Tuning a minibinder against a putative transcriptional regulator

We started with a helical minibinder of 66 residues, set against a putative transcriptional regulator from Oscillospiraceae. The structures and the effects of mutations all came from computer prediction, and none was measured.

The target sequence, possibly one domain of the protein: MRLSEAELEIMEQIWKLERPVTAAELAGPLQQKGWKPTTLLTFLARMAAKGALKVEKRGKQNVYTACVSSEQYRAAEAQELLTRLYSGNVKSMVAALYDGNALSGDQLNELRDWLESR

The starting design: SALDEFFDEVEANPSGDDSQILRMLEIAEETGNELLVDVAKEALGLEDDEELDKWYAKEKAKKAAQ

Predicted structure:
């Protein structure tokens, strides 16, 4: 499943709260987006239709729970990118970042250190 | 699908006004999506389905009169 940019911003707030949440509880953290309440609710409905959220009714309100962790989502997105653009070749992806000046020497050293400690 | 088209329309133009809520209820009716009914009710600040049905009927009548 893929989340749009807007949906990912919402999902990041849901992951940060680490509990089932209402739309009202999300409105504050997302207030800089300038969305009307209807807009936020509609994005939540789309995320539920995609399978990213479980929805339960509590009284008069819906409560939303993430169906995947941020780690699971990021791993799936990274694997999809790796497969789609680099034919599953991790070396090719790292080389593209390095050759494109998108990977600093410090980042490369951190990666090497991490791999050696595994 | 009609549901996917609706979500794309909202993402492109997130007006959140009554015309968009009316469209949401039309899509909910067409697709059987109960979550959209709940969303519309919450967005309008309505307490129950009877109030929502009255709002929906009123708005459809206004649209038909234009």
């Amino acid at each position: 499943m893929r989340l749009s940019e807007a949906e990912l911003e919402i999902m990041e707030q849901i992951w940060k709260l680490e509990r089932p949440v209402t739309a009202a509880e999300l409105a504050g953290p997302l207030q800089q987006k300038g969305w009307k309440p209807t807009t936020l609710l509609t994005f939540l409905a789309r995320m539920a239709a995609k399978g990213a959220l479980k929805v339960e009714k509590r009284g008069k309100q819906n409560v939303y729970t993430a169906c995947v962790s941020s780690e699971q989502y990021r791993a799936a997105e990274a694997q999809e990118l790796l497969t789609r653009l680099y034919s599953g070749n991790v070396k090719s992806m790292v080389a593209a970042l390095y050759d494109g000046n998108a990977l600093s020497g410090d980042q490369l050293n951190e990666l090497r250190d991490w791999l050696e400690s595994r | 699908s009609a549901l996917d088209e609706f979500f794309d329309e909202v993402e492109a133009n997130p007006s959140g006004d009554d015309s968009q809520i009316l469209r949401m209820l039309e899509i909910a009716e067409e697709t059987g999506n109960e979550l959209l009914v709940d969303v519309a009710k919450e967005a309008l600040g309505l307490e129950d389905d009877e109030e929502l049905d009255k709002w929906y009927a009123k708005e459809k009548a206004k649209k038909a009169a234009q």

The binder's first helix lay along the target's Thr42, Phe43 and Arg46, and its second touched Thr38. Its third covered the target's Leu41, Ala45 and Val55, and the loop beyond reached Lys60. Each mutant was compared with the working design, the best one up to that point. All mutations were in the binder.

The first mutant combined F7L, E11R and I21F. Phe7 had rested on the target's Thr42, Ala45 and Arg46, Glu11 had met Ser4, Phe43 and Arg46, and Ile21 had touched Thr38. Predicted binding was greatly reduced, with no reliable placement of the binder. Putting arginine where Glu11 had paired with Arg46 may have caused repulsion, though no mutation was isolated.

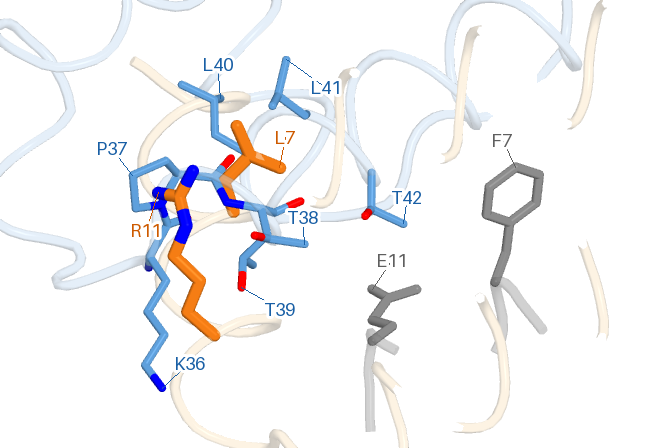
E11R and F7L near target residues Lys36 to Thr42, with old side chains gray, new ones orange and the target blue. Each close-up shows one of several predicted models, with close polar atoms joined by dashes; the description keeps to bonds found in a majority of the models.

Next came F6H, D8P and V39I. Phe6 had leaned on the target's Thr42, Asp8 had formed a salt bridge with Arg46, and Val39 had touched Leu41. Predicted affinity decreased sharply, and the complex became uncertain. Proline tends to disrupt helices, which made D8P one plausible cause.

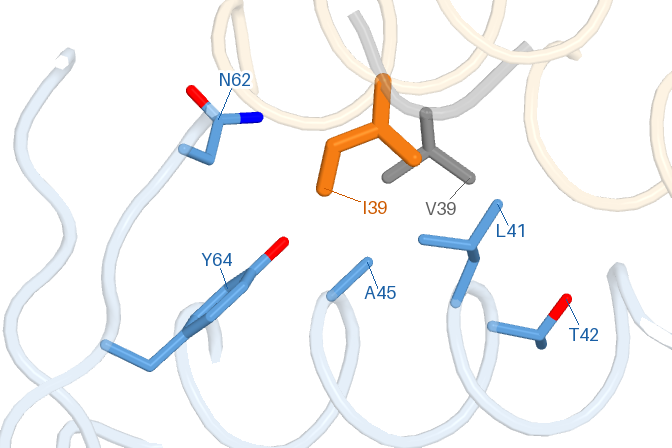
V39I beside the target's Leu41, Ala45 and Tyr64.

P14N and D18T were tried together. Pro14 had sat against the target's Thr39 with a backbone hydrogen bond, while Asp18 had no lasting contact. Predicted binding was improved, and this became the working design. Asn14 hydrogen-bonded to the target's Thr39 and to the backbone of Gly34 and Lys36, and nestled against Trp35. An amide can both donate and accept hydrogen bonds, which probably suited this loop. Thr18 stayed out of contact, though its contribution could not be excluded.

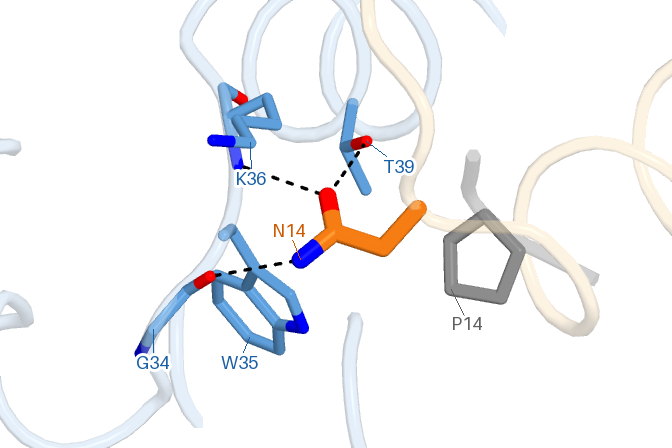
P14N among the target's Gly34, Trp35, Lys36 and Thr39.

Another mutant carried D8E, L36F and E47F. Asp8 had paired with the target's Arg46, Leu36 had grazed Ala45, and Glu47 had lain against Gly59 and Lys60. Predicted binding was much weaker. Both phenylalanines made contact, but Glu8 did not, and the binder's Glu11 also lost its salt bridge to Arg46. Giving up acidic partners for a basic surface may have outweighed the added packing.

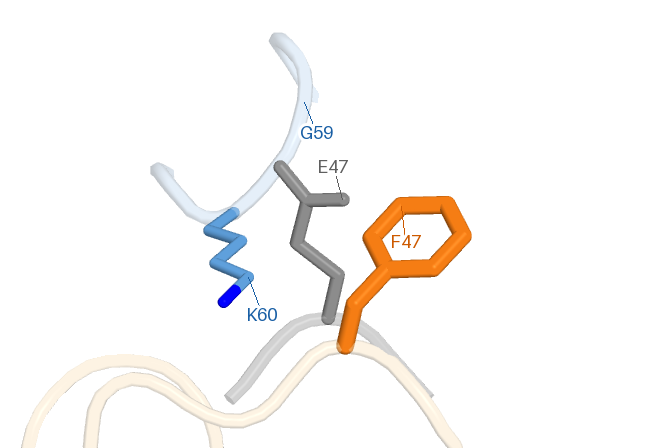
E47F beside the target's Gly59 and Lys60.

D38E and E42D altered the lengths of two acids. Asp38 had paired with the target's Lys57, and Glu42 had touched Leu41 and Gln61 while hydrogen-bonding to Asn62. The pair was expected to hurt binding. Glu38 kept the salt bridge, but Asp42 retained only Leu41, suggesting that it was too short to reach the others.

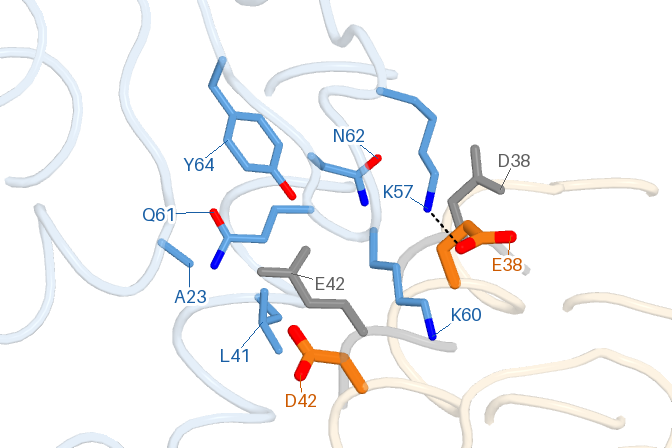
D38E and E42D near the target's Leu41, Lys57, Gln61 and Asn62.

E47M, on its own, replaced the glutamate lying against the target's Gly59 and Lys60. Predicted affinity decreased steeply, and no trustworthy complex emerged. Methionine has similar reach but no charge, so the acid probably mattered near these lysines.

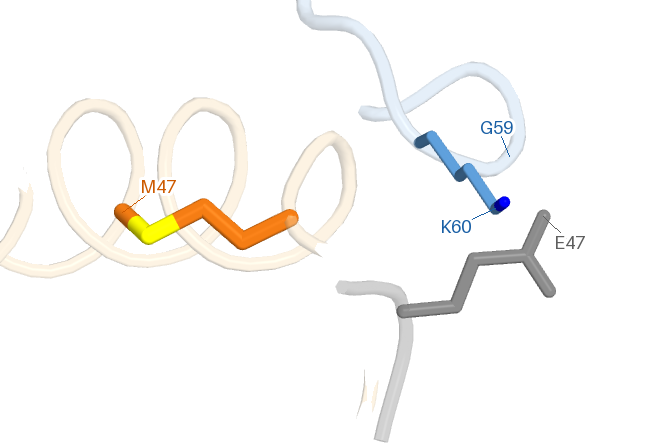
E47M with the target's Gly59 and Lys60.

F7V changed the residue resting on the target's Thr42, Ala45 and Arg46. Predicted affinity increased, and Val7 joined the working design. It fitted against the target's Thr42, Phe43 and Arg46, while the binder's Leu3 and Asp4 also engaged Arg46, although Glu11 lost its salt bridge. The smaller side chain may have let the helix settle more snugly.

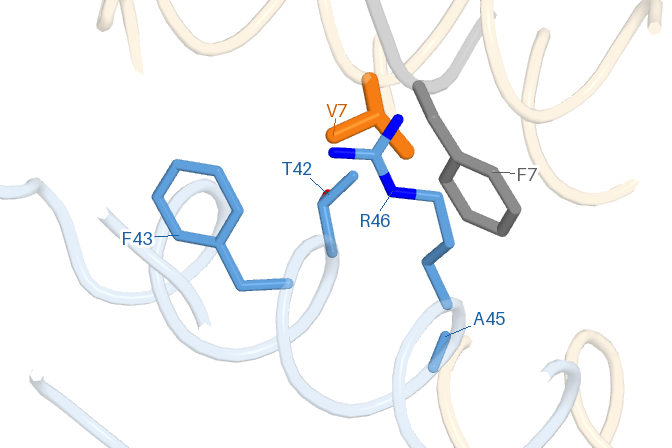
F7V against the target's Thr42, Phe43, Ala45 and Arg46.

Then came N14Q with L46E. Asn14 had bonded to the target's Gly34, Lys36 and Thr39, whereas Leu46 had only brushed Lys57 and Lys60. Predicted binding was far weaker, with no dependable bound position. Glutamine's extra carbon may have misplaced the amide, but L46E could also have been responsible.

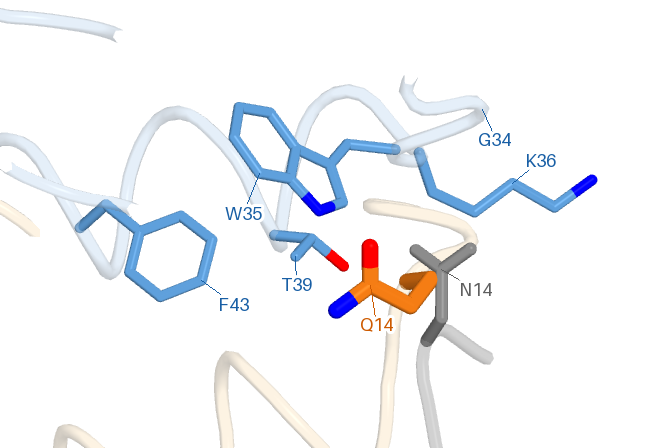
N14Q near the target's Gly34, Trp35, Lys36 and Thr39.

D4E and D8L both concerned the target's Arg46, which Asp4 had held in a salt bridge and Asp8 was by then only skimming. They were expected to hurt binding badly, and the binder's position was left in doubt. Lengthening one acid and removing the other may have spoiled the pairing.

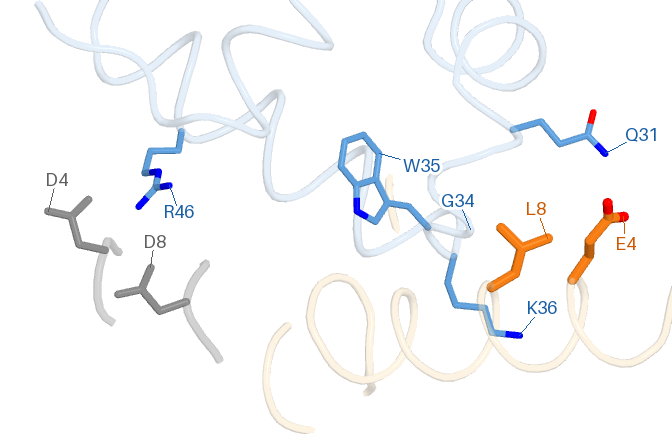
D4E and D8L, with target residues including Trp35, Lys36 and Arg46.

The following mutant had E11Q, Q20E and I27L. Glu11 had rested on the target's Phe43, Gln20 had grazed Thr38, and Ile27 had made no stable contact. Predicted binding was stronger, and all three were carried forward. Gln11 stayed on Phe43, Glu20 hydrogen-bonded to Thr38, and Leu27 remained off the interface. A neutral amide may have suited the aromatic neighbor, and a carboxylate the threonine hydroxyl, but the credit could not be divided.

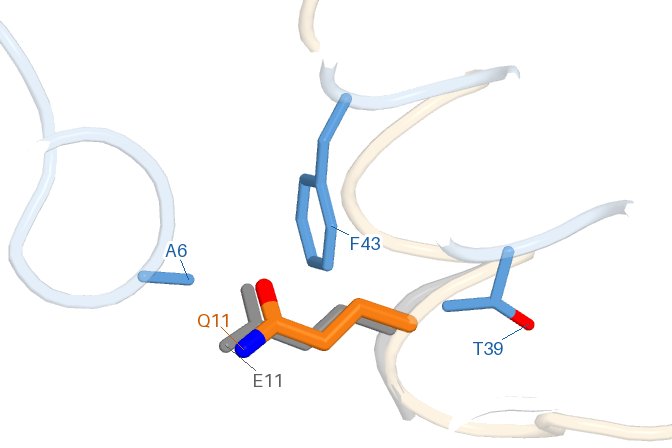
E11Q near the target's Ala6, Thr39 and Phe43.

V7A, D38K and E47A came next. Val7 had touched the target's Thr42, Phe43 and Arg46, Asp38 had a backbone hydrogen bond with Asn62, and Glu47 had contacted Lys57, Gly59 and Lys60. Predicted binding was reduced by a wide margin. Ala7 kept only Arg46 and Ala47 lost Gly59, while Lys38 preserved the bond. Thinner packing and a more positive charge could both have contributed.

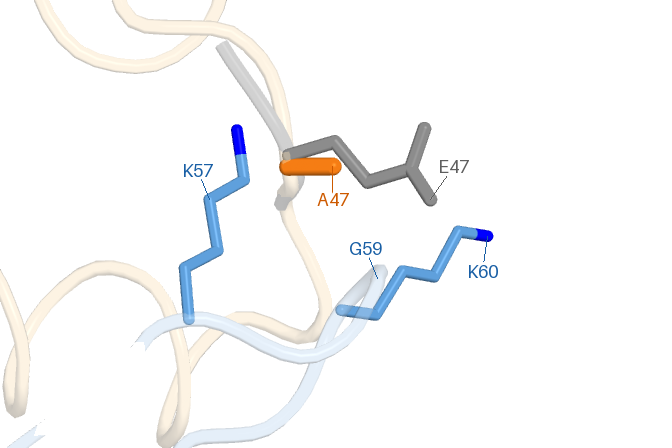
E47A beside the target's Lys57, Gly59 and Lys60.

We then saw Q11R, E47T and D48E. Gln11 had leaned on the target's Phe43, Glu47 had lain along the Lys57 to Lys60 stretch, and Asp48 had brushed Lys57. Predicted affinity decreased greatly, leaving no credible arrangement to inspect. Adding an arginine and removing an acid perhaps clashed with the basic surface.

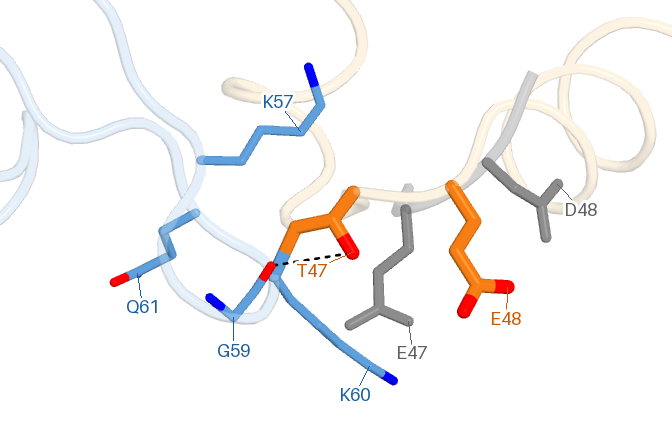
E47T and D48E near the target's Lys57, Gly59, Lys60 and Gln61.

E47W alone replaced that same glutamate, with its backbone hydrogen bond to the target's Lys57 and packing against Gly59 and Lys60. Predicted binding was much weaker, and the docking was unreliable. Aromatic bulk was apparently no substitute for the acid.

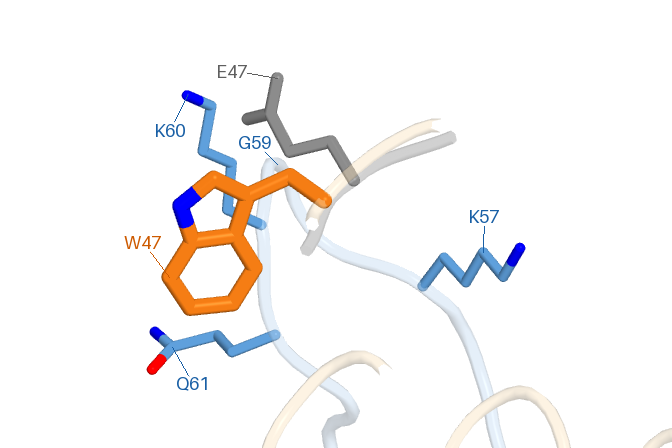
E47W with the target's Lys57, Gly59, Lys60 and Gln61.

K58E reversed a charge in the binder's fourth helix, where the lysine had no regular target contact. Predicted binding was essentially unchanged, so Lys58 stayed. Glu58 made no contact either, and was presumably too distant to matter.

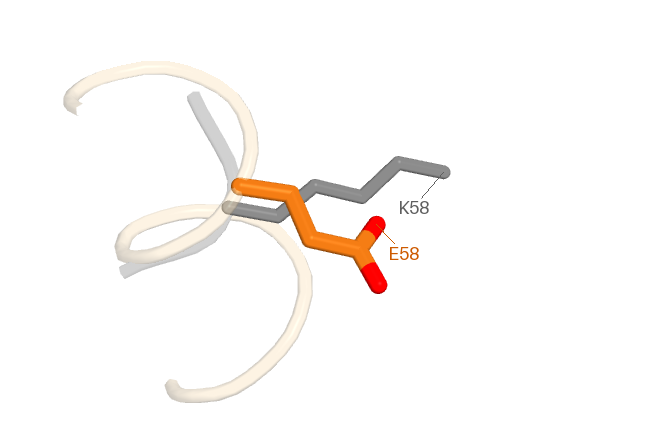
K58E, with no target residue near enough to draw.

N14P was paired with E42D. Asn14 had bonded to the target's Gly34, Lys36 and Thr39, and Glu42 to Asn62 and Tyr64. Predicted binding was severely reduced, without a convincing complex. Losing the amide while shortening the acid probably disturbed both polar anchors.

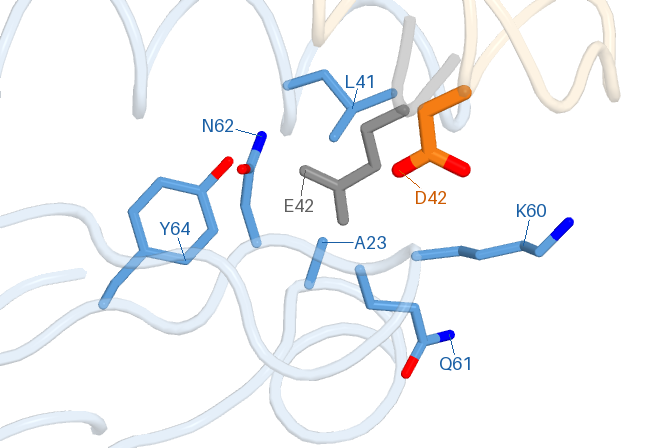
E42D near the target's Leu41, Gln61, Asn62 and Tyr64.

D38H changed a residue that had a backbone hydrogen bond with the target's Asn62. Predicted affinity stayed about level, and Asp38 was retained. His38 kept the bond, which seemed indifferent to the side chain.

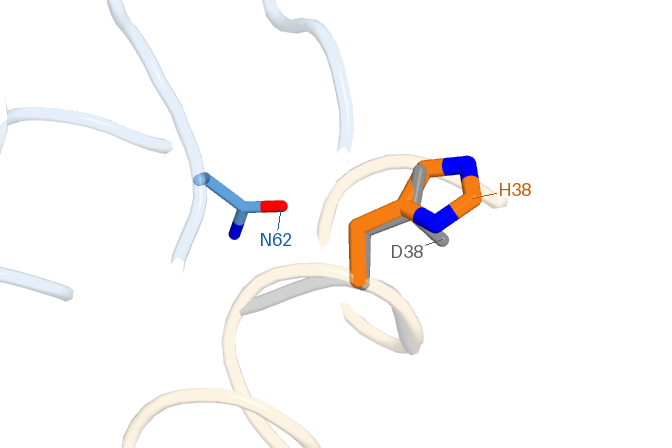
D38H beside the target's Asn62.

K41L, E42D and G45E were combined. Lys41 had sat near the like-charged Lys57 of the target, Glu42 had bonded to Asn62 and Tyr64, and Gly45 had skimmed Lys60. Predicted affinity decreased. Leu41 and Glu45 made only glancing contact, and Asp42 kept just a bond to Asn62's backbone. Any relief from repulsion was apparently too small to offset the shorter acid.

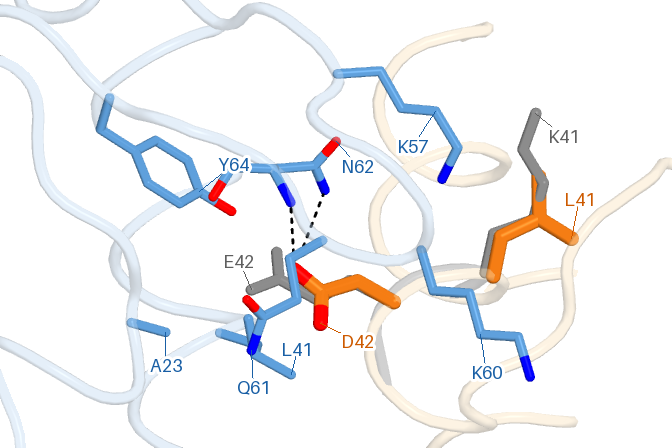
K41L and E42D near the target's Leu41, Lys57, Asn62 and Tyr64.

Another mutant brought L35M, V39I and G45T. Leu35 had covered the target's Ala48, Ala49 and Val55, Val39 had touched Leu41 and Ala45, and Gly45 had grazed Lys60. These were expected to hurt binding substantially. Ile39 gained Val55 and Tyr64, but Met35 kept only Val55, Thr45 was out of contact, and the binder's Glu20 lost its bond to Thr38. The altered packing may have nudged the binder out of register.

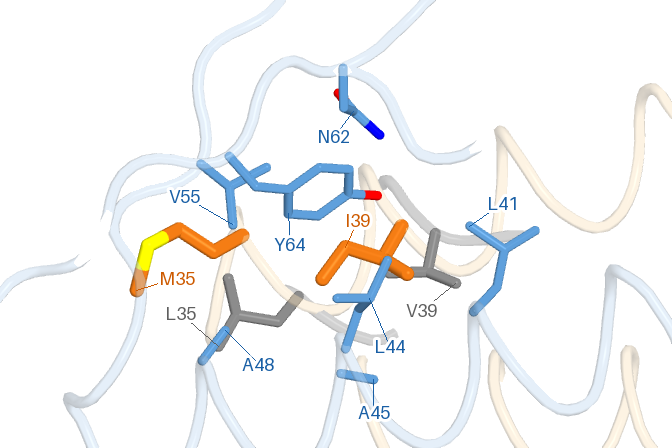
L35M and V39I against the target's Leu41, Ala45, Ala48, Val55 and Tyr64.

The best design overall therefore carried F7V, E11Q, P14N, D18T, Q20E and I27L. Its interface was modelled with confidence, and its predicted binding was far stronger than at the start.

The final design: SALDEFVDEVQANNSGDTSEILRMLELAEETGNELLVDVAKEALGLEDDEELDKWYAKEKAKKAAQ

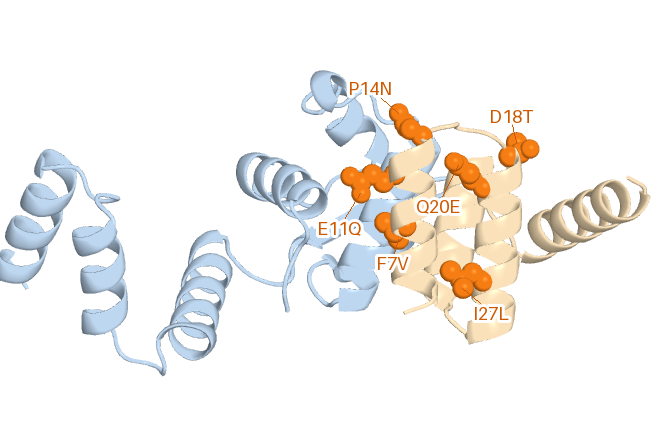
The final complex, with the target pale blue, the binder pale orange and the changed side chains as orange spheres.

So what did this target want? The predictions favored compact hydrophobic side chains against its helix: the binder's Val7 on Thr42 and Phe43, Val39 on Leu41 and Ala45, and Leu35 over Ala48, Ala49 and Val55. Around these they favored polar groups of the right length, with the binder's Asn14 at the target's Gly34 to Lys36 loop, Gln11 by Phe43, Glu20 at Thr38, and Glu42 reaching Asn62 and Tyr64. They also favored acids by basic residues, with the binder's Asp4 and Asp8 at Arg46, and Glu47 near Lys57 and Lys60.

The clearest thing to avoid was replacing the binder's Glu47 with a large uncharged residue. The predictions also disfavored shortening Glu42, replacing Asn14 and putting arginine at position 11, although those mutations were only ever seen alongside others.